Target, an AAA domain-containing protein from Segatella copri: MFNRIIIQELKQWRAKKDRKPLIMLGARQVGKTSVLQKFGEEYFEHCAYFSLNEEEGVCDIFRKTKNPLQIIEQLSYLTSEPILPQKTLLILDEIQDCPEAISAMKYFCEKTPEYVVACAGSLLGLAFGHQGFSFFLIIFNEKKDIWVKRGEEWVKR

Starting binder, a nanobody: EVQLVESGGGLVQAGGSLRLFCAASGFTFSRYFMAWLRQAPGKRREWVALILPDGSTEYADSVKDRFTISRDNAKNTVSLQMNSLKPEDTAIYFCARFLDLTDFLWGQGTQVTVSS

Backbone model:
């Protein structure tokens, strides 16, 4: 049930014309990383995963440039998975440990929307103040209740 | 217009208690995540407690079992019961509506000072 609801939301997110970068936030141990990886395996040709708290060199890429194509090029050297427009789900996990990566999502949305990027992290660990840009948000509480933002309101799934 | 107005702050001795209140207006309160944040002098703003529309709660480890967040959807209020207060709890406390990772709305804050 929980994974099916999330996969349904992810499929709807992928199909949106004005797709925003996705962020999945939640309490510890709710399985957000595994559901993103399952979504990538089932619906994309490739799935490239990066953890921003375990792979120190990854966040440095975001610190040095905001140019999405340069970021993609540098990330490609760190994985055997091809990072291709439309065909690769790029997963950035523990996004709260790299504020520069959060800031870069604006440029992916504006300049290279053909790259499909999904982020995961802790709601309560994220820095505030990334003004003027919005994300497609899915939030999980400790009970594995699923909350999705619809316009200016939160809807429980 | 959206407004969040905090009250109930003050000076209290260590080990004491305070209850903070937040009056909200200008939005459909019952459908929103609400939170308390705090900022001590020279420190970053940090989250304290979160309450979801269905009443479920999450707390920072530093306040767990001492603080209790609650909401009253009929009155559009959020409160924070703070027990067993420590000097480390001294901060400006902000009531917040969670709208987006990039778009939190919070009030002016209320000062809590805990003396030894």
């Amino acid at each position: 049930m929980f994974n099916r609801i999330i996969i349904q939301e992810l499929k709807q997110w992928r199909a949106k014309k004005d797709r925003k970068p996705l962020i999945m936030l939640g309490a510890r141990q709710v399985g957000k990383t595994s559901v993103l990886q399952k979504f990538g395996e089932e619906y994309f040709e490739h799935c490239a995963y990066f953890s921003l708290n375990e792979e120190e060199g990854v966040c440095d890429i975001f610190r040095k440039t905001k140019n999405p194509l340069q970021i993609i090029e540098q990330l490609s050297y760190l994985t055997s998975e091809p990072i291709l427009p439309q065909k690769t789900l790029l997963i950035l996990d523990e996004i709260q440990d790299c504020p520069e990566a959060i800031s870069a999502m604006k440029y992916f949305c504006e300049k290279t929307p053909e790259y499909v990027v999904a982020c995961a992290g802790s709601l309560l660990g994220l820095a505030f103040g990334h003004q003027g840009f919005s994300f497609f948000l899915i939030i999980f509480n400790e009970k594995k209740d699923i909350w999705v933002k619809r316009g200016e309101e939160w809807v429980k799934r | 217009e959206v407004q969040l107005v905090e009250s109930g702050g003050g000076l209290v001795q260590a080990g004491g208690s305070l209850r903070l209140f937040c009056a909200a207006s200008g939005f459909t309160f019952s459908r929103y995540f609400m939170a308390w944040l705090r900022q001590a002098p020279g420190k970053r703003r940090e989250w304290v407690a979160l309450i979801l529309p269905d009443g479920s709660t999450e707390y920072a480890d530093s306040v767990k079992d001492r603080f209790t967040i609650s909401r009253d959807n009929a009155k559009n209020t959020v409160s924070l019961q703070m027990n067993s207060l420590k000097p480390e709890d001294t901060a400006i406390y902000f009531c917040a509506r969670f709208l987006d990772l990039t778009d939190f709305l919070w009030g002016q804050g209320t000062q809590v000072t805990v003396s030894s």

The site combines a hydrophobic stretch of the target (Leu123, Leu124, Leu126, Phe128) with strands bearing Leu137, Ile139, Trp147 and Trp154, alongside charged residues such as Lys149, Glu152 and Lys156. All three binder CDR loops and part of the framework meet it. Numbering runs sequentially along each chain, not by an antibody scheme.

Nothing was assayed: every structure and every effect on binding is a model's prediction. Each mutant is made from the baseline, the best design so far.

Q: Where does the mutant with phenylalanine in place of Leu99 and isoleucine in place of Phe104 land relative to the starting baseline?

A: About on par in predicted binding, so neither replacement is kept. In CDR3, Phe99 reaches beyond target Lys149 to Glu152, Glu153 and Trp154, while Ile104 still meets target Phe128. Binder Tyr32 and Phe98 lose hydrogen bonds, which may offset the added contact.

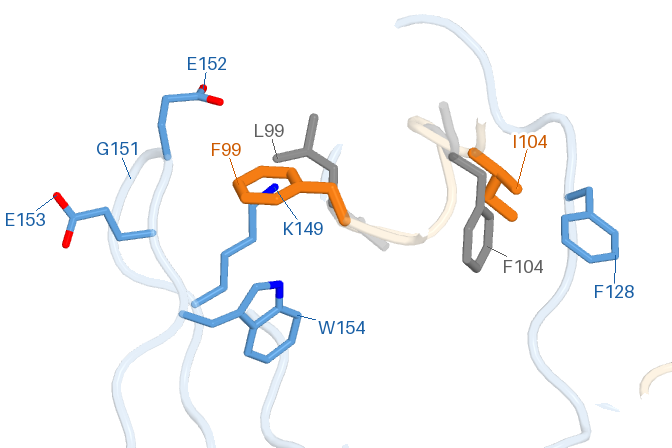
Phenylalanine in place of Leu99 and isoleucine in place of Phe104, with old side chains gray, new ones orange, and target residues including Phe128, Lys149 and Trp154 blue. The close-ups each come from a single predicted structure, whose polar contacts are dashed; some don't hold up in repeat predictions, and the text doesn't count them.

Q: What happens to binding with valine in place of Tyr32 and tyrosine in place of Phe33?

A: It is predicted to weaken, and the baseline stays. In CDR1, Tyr32 lies against target Glu152 and Glu153, and Phe33 against target Ile139, Trp147 and Trp154. The mutant cannot be placed reliably. A hydroxyl may suit that hydrophobic patch poorly, but losing the ring at 32 could also matter.

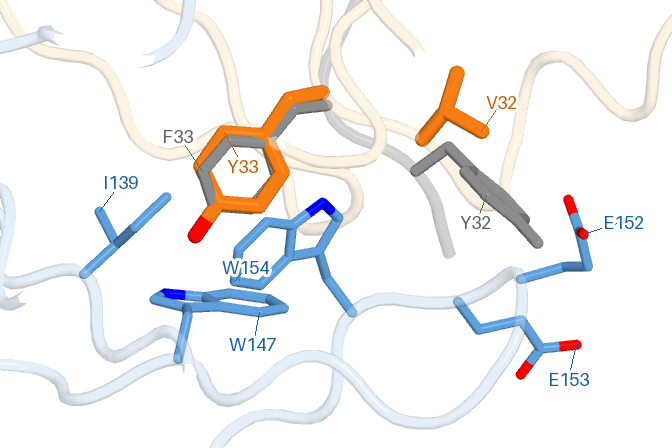
Valine in place of Tyr32 and tyrosine in place of Phe33, with target Ile139, Trp147, Glu152 and Trp154.

Q: State how alanine in place of Asp54 and arginine in place of Phe104 alter the interaction.

A: The modelled interaction is diminished, and both are dropped. Asp54 in CDR2 forms a salt bridge with target Lys156, and Phe104 rests on target Phe128. The new arrangement is uncertain, but removing an ion pair and putting charge at a hydrophobic contact are both plausible costs.

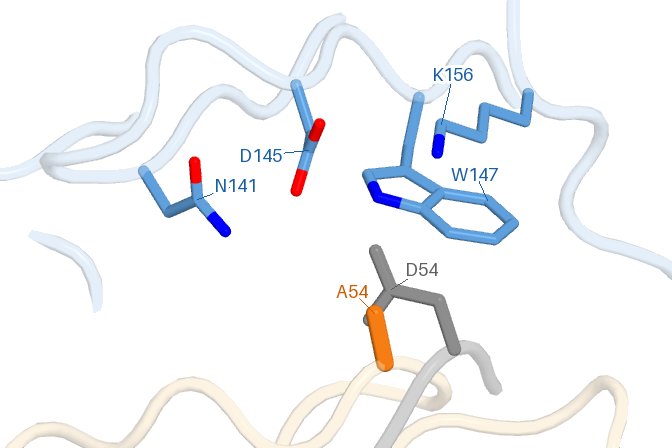
Alanine in place of Asp54, with target Asp145, Trp147 and Lys156.

Q: Identify the impact on binding strength of tyrosine in place of Phe33 and leucine in place of Phe104.

A: Predicted strength decreases, so the baseline holds. No dependable structure shows what becomes of the contacts with the target's tryptophans and Phe128. Suspicion falls on Tyr33, since it appears in two weaker mutants and an aliphatic residue at 104 was tolerated earlier, but it is not tested alone.

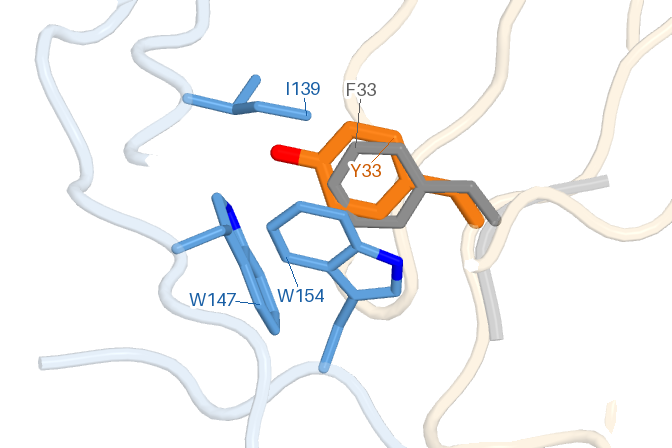
Tyrosine in place of Phe33, with target Ile139, Trp147 and Trp154.

Q: Where does the mutant with glycine in place of Ser56 and alanine in place of Leu101 land?

A: Below the baseline in the prediction, and it is discarded. Ser56 in CDR2 hydrogen-bonds to target Asn141, while Leu101 in CDR3 nestles among target Ile23, Leu25, Leu126 and Leu137. The mutant's position is unresolved, but alanine is probably too short for that cluster, and glycine lacks serine's hydroxyl.

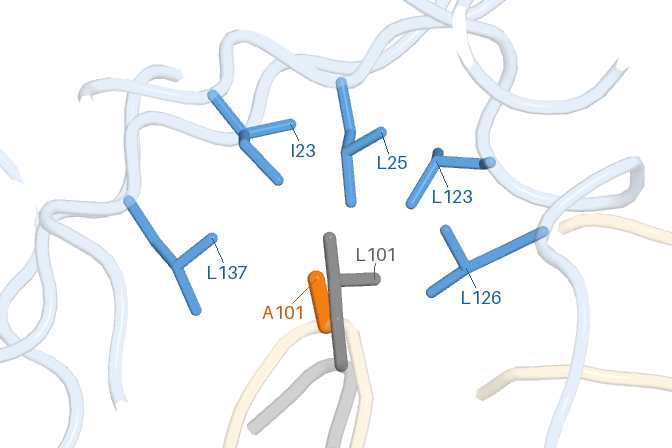
Alanine in place of Leu101, with target Ile23, Leu25, Leu126 and Leu137.

Q: What happens to binding with tyrosine in place of Leu52 and histidine in place of Leu99?

A: It is predicted to improve, and this mutant becomes the baseline. Leu52 in CDR2 touches only target Trp147, whereas tyrosine also reaches Ile139 and Asn141. His99 hydrogen-bonds to target Glu152 as well as Lys149. Broader aromatic contact and a polar ring beside charged residues may both help, though their shares cannot be separated.

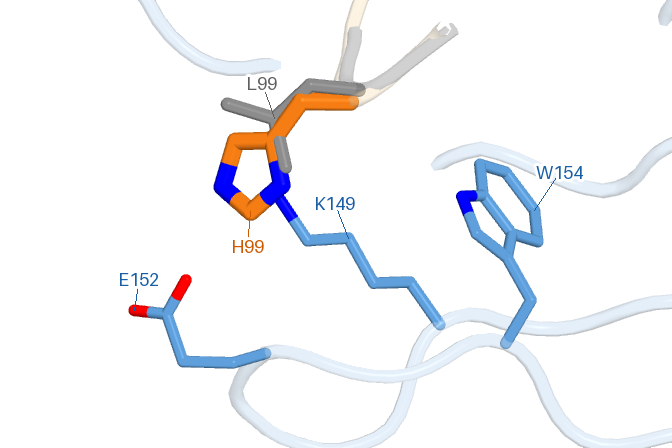
Histidine in place of Leu99, with target Lys149, Glu152 and Trp154.

Q: State how phenylalanine in place of Tyr32 alters the interaction.

A: The computed interaction is essentially unaltered, so Tyr32 stays. In this baseline it has no steady contact with the target, and phenylalanine only grazes target Glu152. The hydroxyl appears to contribute little here.

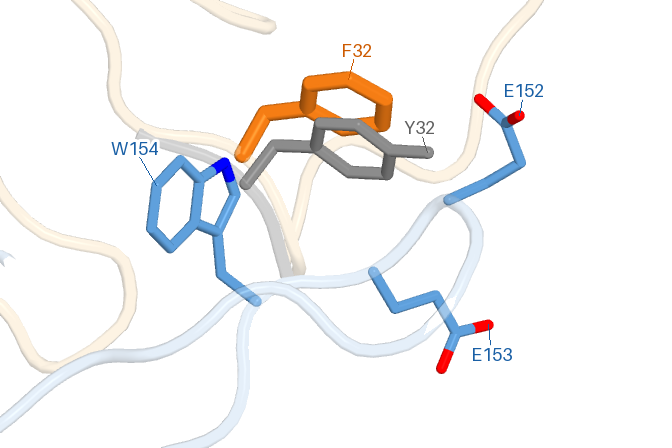
Phenylalanine in place of Tyr32, with target Glu152, Glu153 and Trp154.

Q: Identify the impact of phenylalanine in place of Leu50 and threonine in place of Pro53.

A: Predicted binding strength increases, and both CDR2 replacements join the baseline. Phe50 meets target Leu123 as leucine did, Thr53 has less contact with target Trp147 than proline had, and binder Arg31 loses its salt bridge to target Glu153. These contacts do not explain the gain.

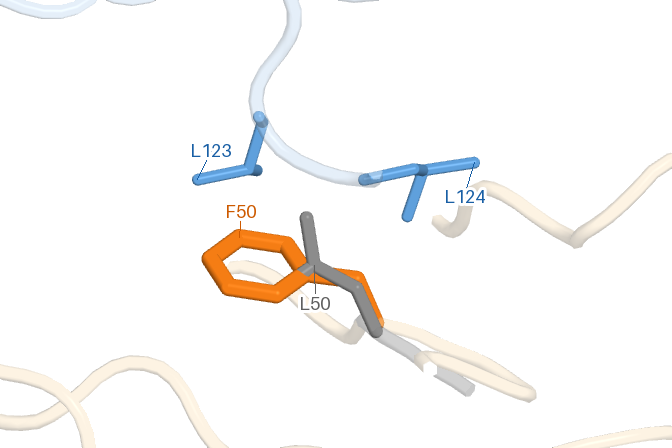
Phenylalanine in place of Leu50, with target Leu123 and Leu124.

Q: Where does the mutant with isoleucine in place of Tyr52 and lysine in place of Asp54 land?

A: Far below the baseline in predicted binding, so neither is kept. It gives up the ring spanning target Ile139, Asn141 and Trp147, and reverses the charge that pairs with target Lys156. Either could be costly, but there is no trustworthy structure to check against.

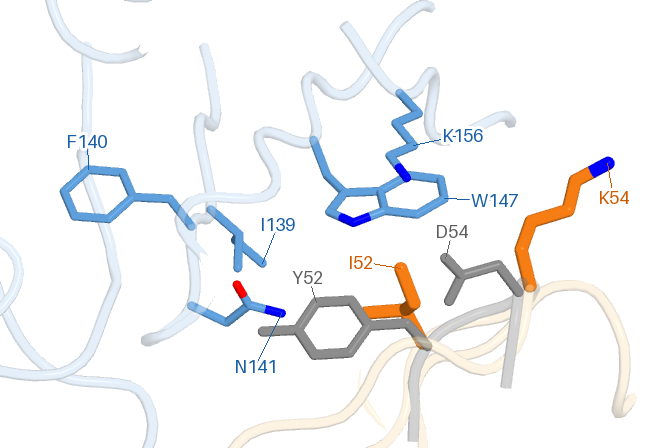
Isoleucine in place of Tyr52 and lysine in place of Asp54, with target Ile139, Trp147 and Lys156.

Q: What happens to binding with glutamine in place of Ser56?

A: Little change is expected, and serine remains. Here Ser56 only brushes target Asn141 and Asp145, while the longer glutamine hydrogen-bonds to Asp145. Such a bond may gain little over those both groups could make with water.

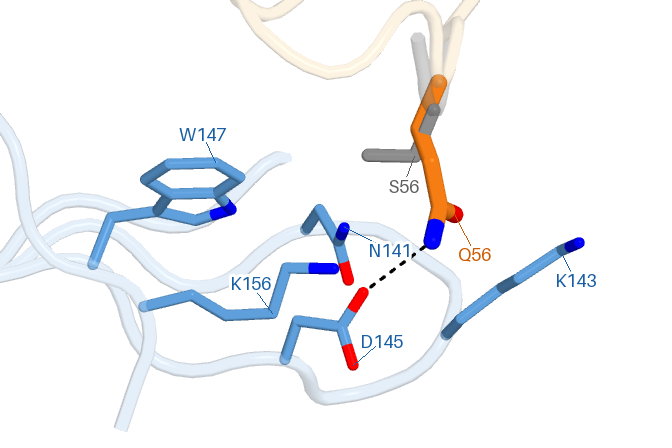
Glutamine in place of Ser56, with target Asn141, Lys143 and Asp145.

Q: State how methionine in place of Phe33 and leucine in place of Tyr52 alter the interaction.

A: The predicted interaction is greatly diminished, and the baseline stands. Both original rings lean on target Trp147, with Phe33 also meeting Trp154 and Tyr52 reaching Ile139 and Asn141. The mutant's geometry is uncertain, but the result suggests that hydrophobic character alone cannot substitute for this pair of flat rings.

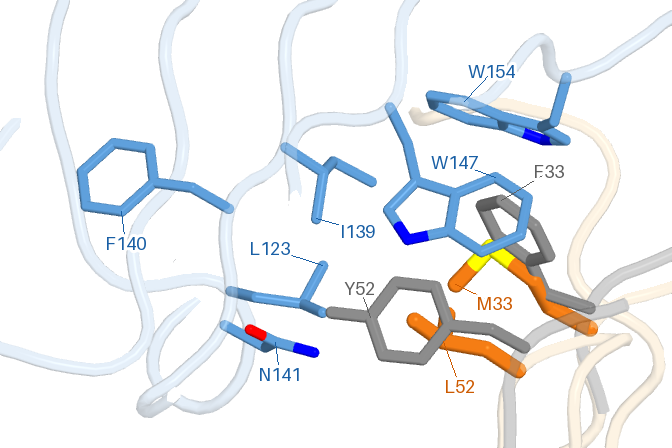
Methionine in place of Phe33 and leucine in place of Tyr52, with target Ile139, Trp147 and Trp154.

Q: Identify the impact of aspartate in place of Thr102.

A: Computed binding strength increases greatly, and Asp102 enters the baseline. Threonine in this CDR3 position skims the target loop from His130 to Phe133, whereas aspartate settles against Phe133 and Ser134. In the binder framework, Arg45 gains contact with target Phe128 and Trp47 hydrogen-bonds to the target backbone at Leu126. The gain belongs to this one replacement. Since Asp102 forms no salt bridge with the target, better overall seating is a likelier reason than charge pairing.

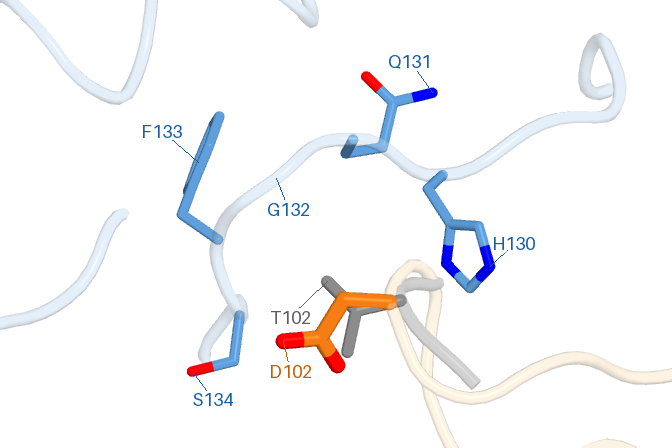
Aspartate in place of Thr102, with the target loop from His130 to Ser134.

Q: Where does the mutant with glutamate in place of Tyr52 and phenylalanine in place of His99 land?

A: Far below the baseline, by prediction, and it is set aside. Glu52 hydrogen-bonds to target Asn141, but loses Ile139 and brings charge against Trp147. Phe99 keeps close contact yet forfeits histidine's hydrogen bonds to target Lys149, Glu152 and Trp154. Each position may now have chemistry less suited to its surroundings.

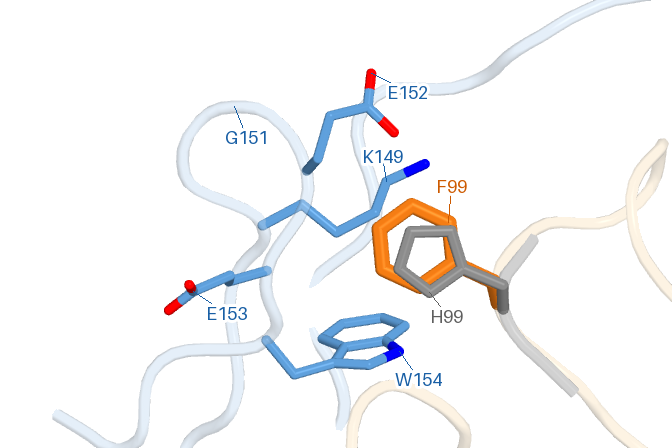
Phenylalanine in place of His99, with target Lys149, Glu152 and Trp154.

Q: What happens to binding with tyrosine in place of Ser56 and phenylalanine in place of Glu58?

A: It is predicted to get much weaker, so both CDR2 replacements are dropped. Tyr56 trades serine's hydrogen bond to target Asn141 for one to Glu142. Phe58 loses glutamate's bond to the target backbone at Glu142 and lies against Leu124 instead. Binder Leu37 and Arg45 both lose target Phe128, suggesting that the added bulk shifts the framework.

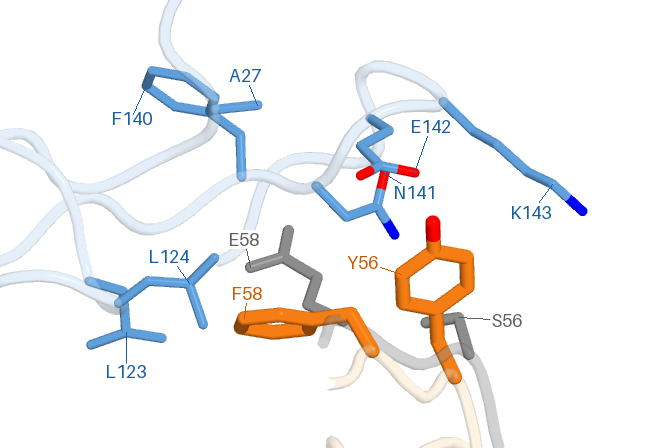
Tyrosine in place of Ser56 and phenylalanine in place of Glu58, with target Leu124, Asn141 and Glu142.

Q: State how methionine in place of Phe50 and leucine in place of His99 alter the interaction.

A: The modelled interaction is diminished, and neither is adopted. Met50 touches target Leu126 as well as Leu123, and Leu99 lies along target Lys149, Glu152, Glu153 and Trp154. However, histidine's hydrogen bonds vanish, and binder Leu37 and Arg45 again lose target Phe128. Touching more residues apparently does not repay these losses.

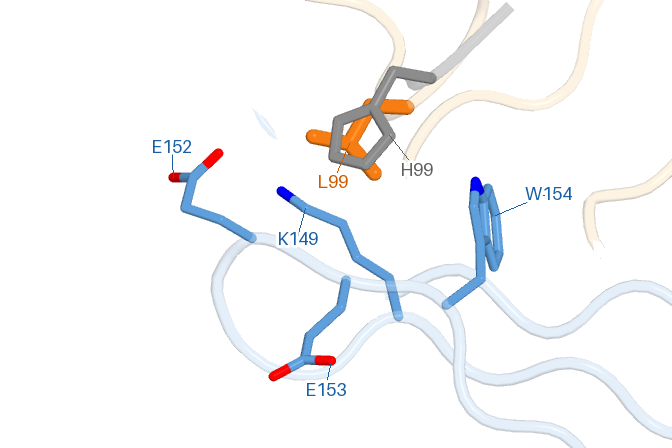
Leucine in place of His99, with target Lys149, Glu152 and Trp154.

The best design overall carries Phe50, Tyr52, Thr53, His99 and Asp102. Its interface is modelled with confidence, and it is predicted to bind far better than the starting nanobody.

Final sequence: EVQLVESGGGLVQAGGSLRLFCAASGFTFSRYFMAWLRQAPGKRREWVAFIYTDGSTEYADSVKDRFTISRDNAKNTVSLQMNSLKPEDTAIYFCARFHDLDDFLWGQGTQVTVSS

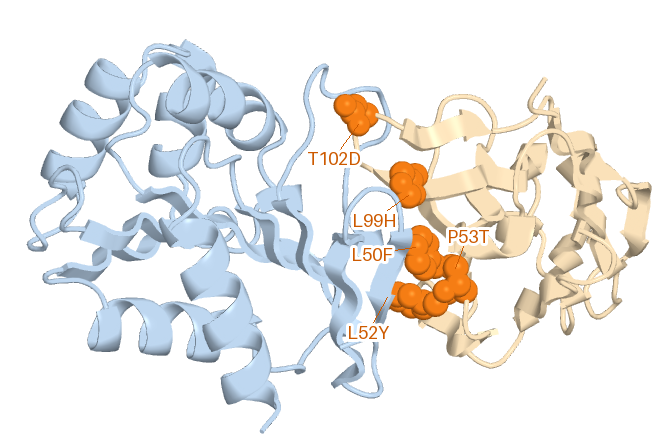
The whole final complex, with the target pale blue, the binder pale orange, and side chains that differ from the start as orange spheres.

Against this target, the predictions favor aromatic rings at binder positions 33 and 52, phenylalanine and tyrosine respectively, covering target Ile139, Trp147 and Trp154. They also favor hydrophobic side chains at 50, 101 and 104, facing target Leu123, Leu137 and Phe128 respectively, with the framework seated against Phe128 too.

The favored polar residues are Asp102 against target Phe133 and Ser134, which is the clearest single gain, and His99 hydrogen-bonding to target Lys149, Glu152 and Trp154. Binder Asp54 pairs with target Lys156, and Glu58 holds the target backbone at Glu142. Phenylalanine at 32 and glutamine at 56 are tolerated without predicted benefit.

The predictions disfavor removing the rings at 33 and 52, adding a hydroxyl at 33, shortening Leu101, losing the acid at 54, putting arginine at 104, making 99 nonpolar again, or placing large rings at both 56 and 58. Each of these warnings comes from paired replacements, so the blame on any one position remains an inference.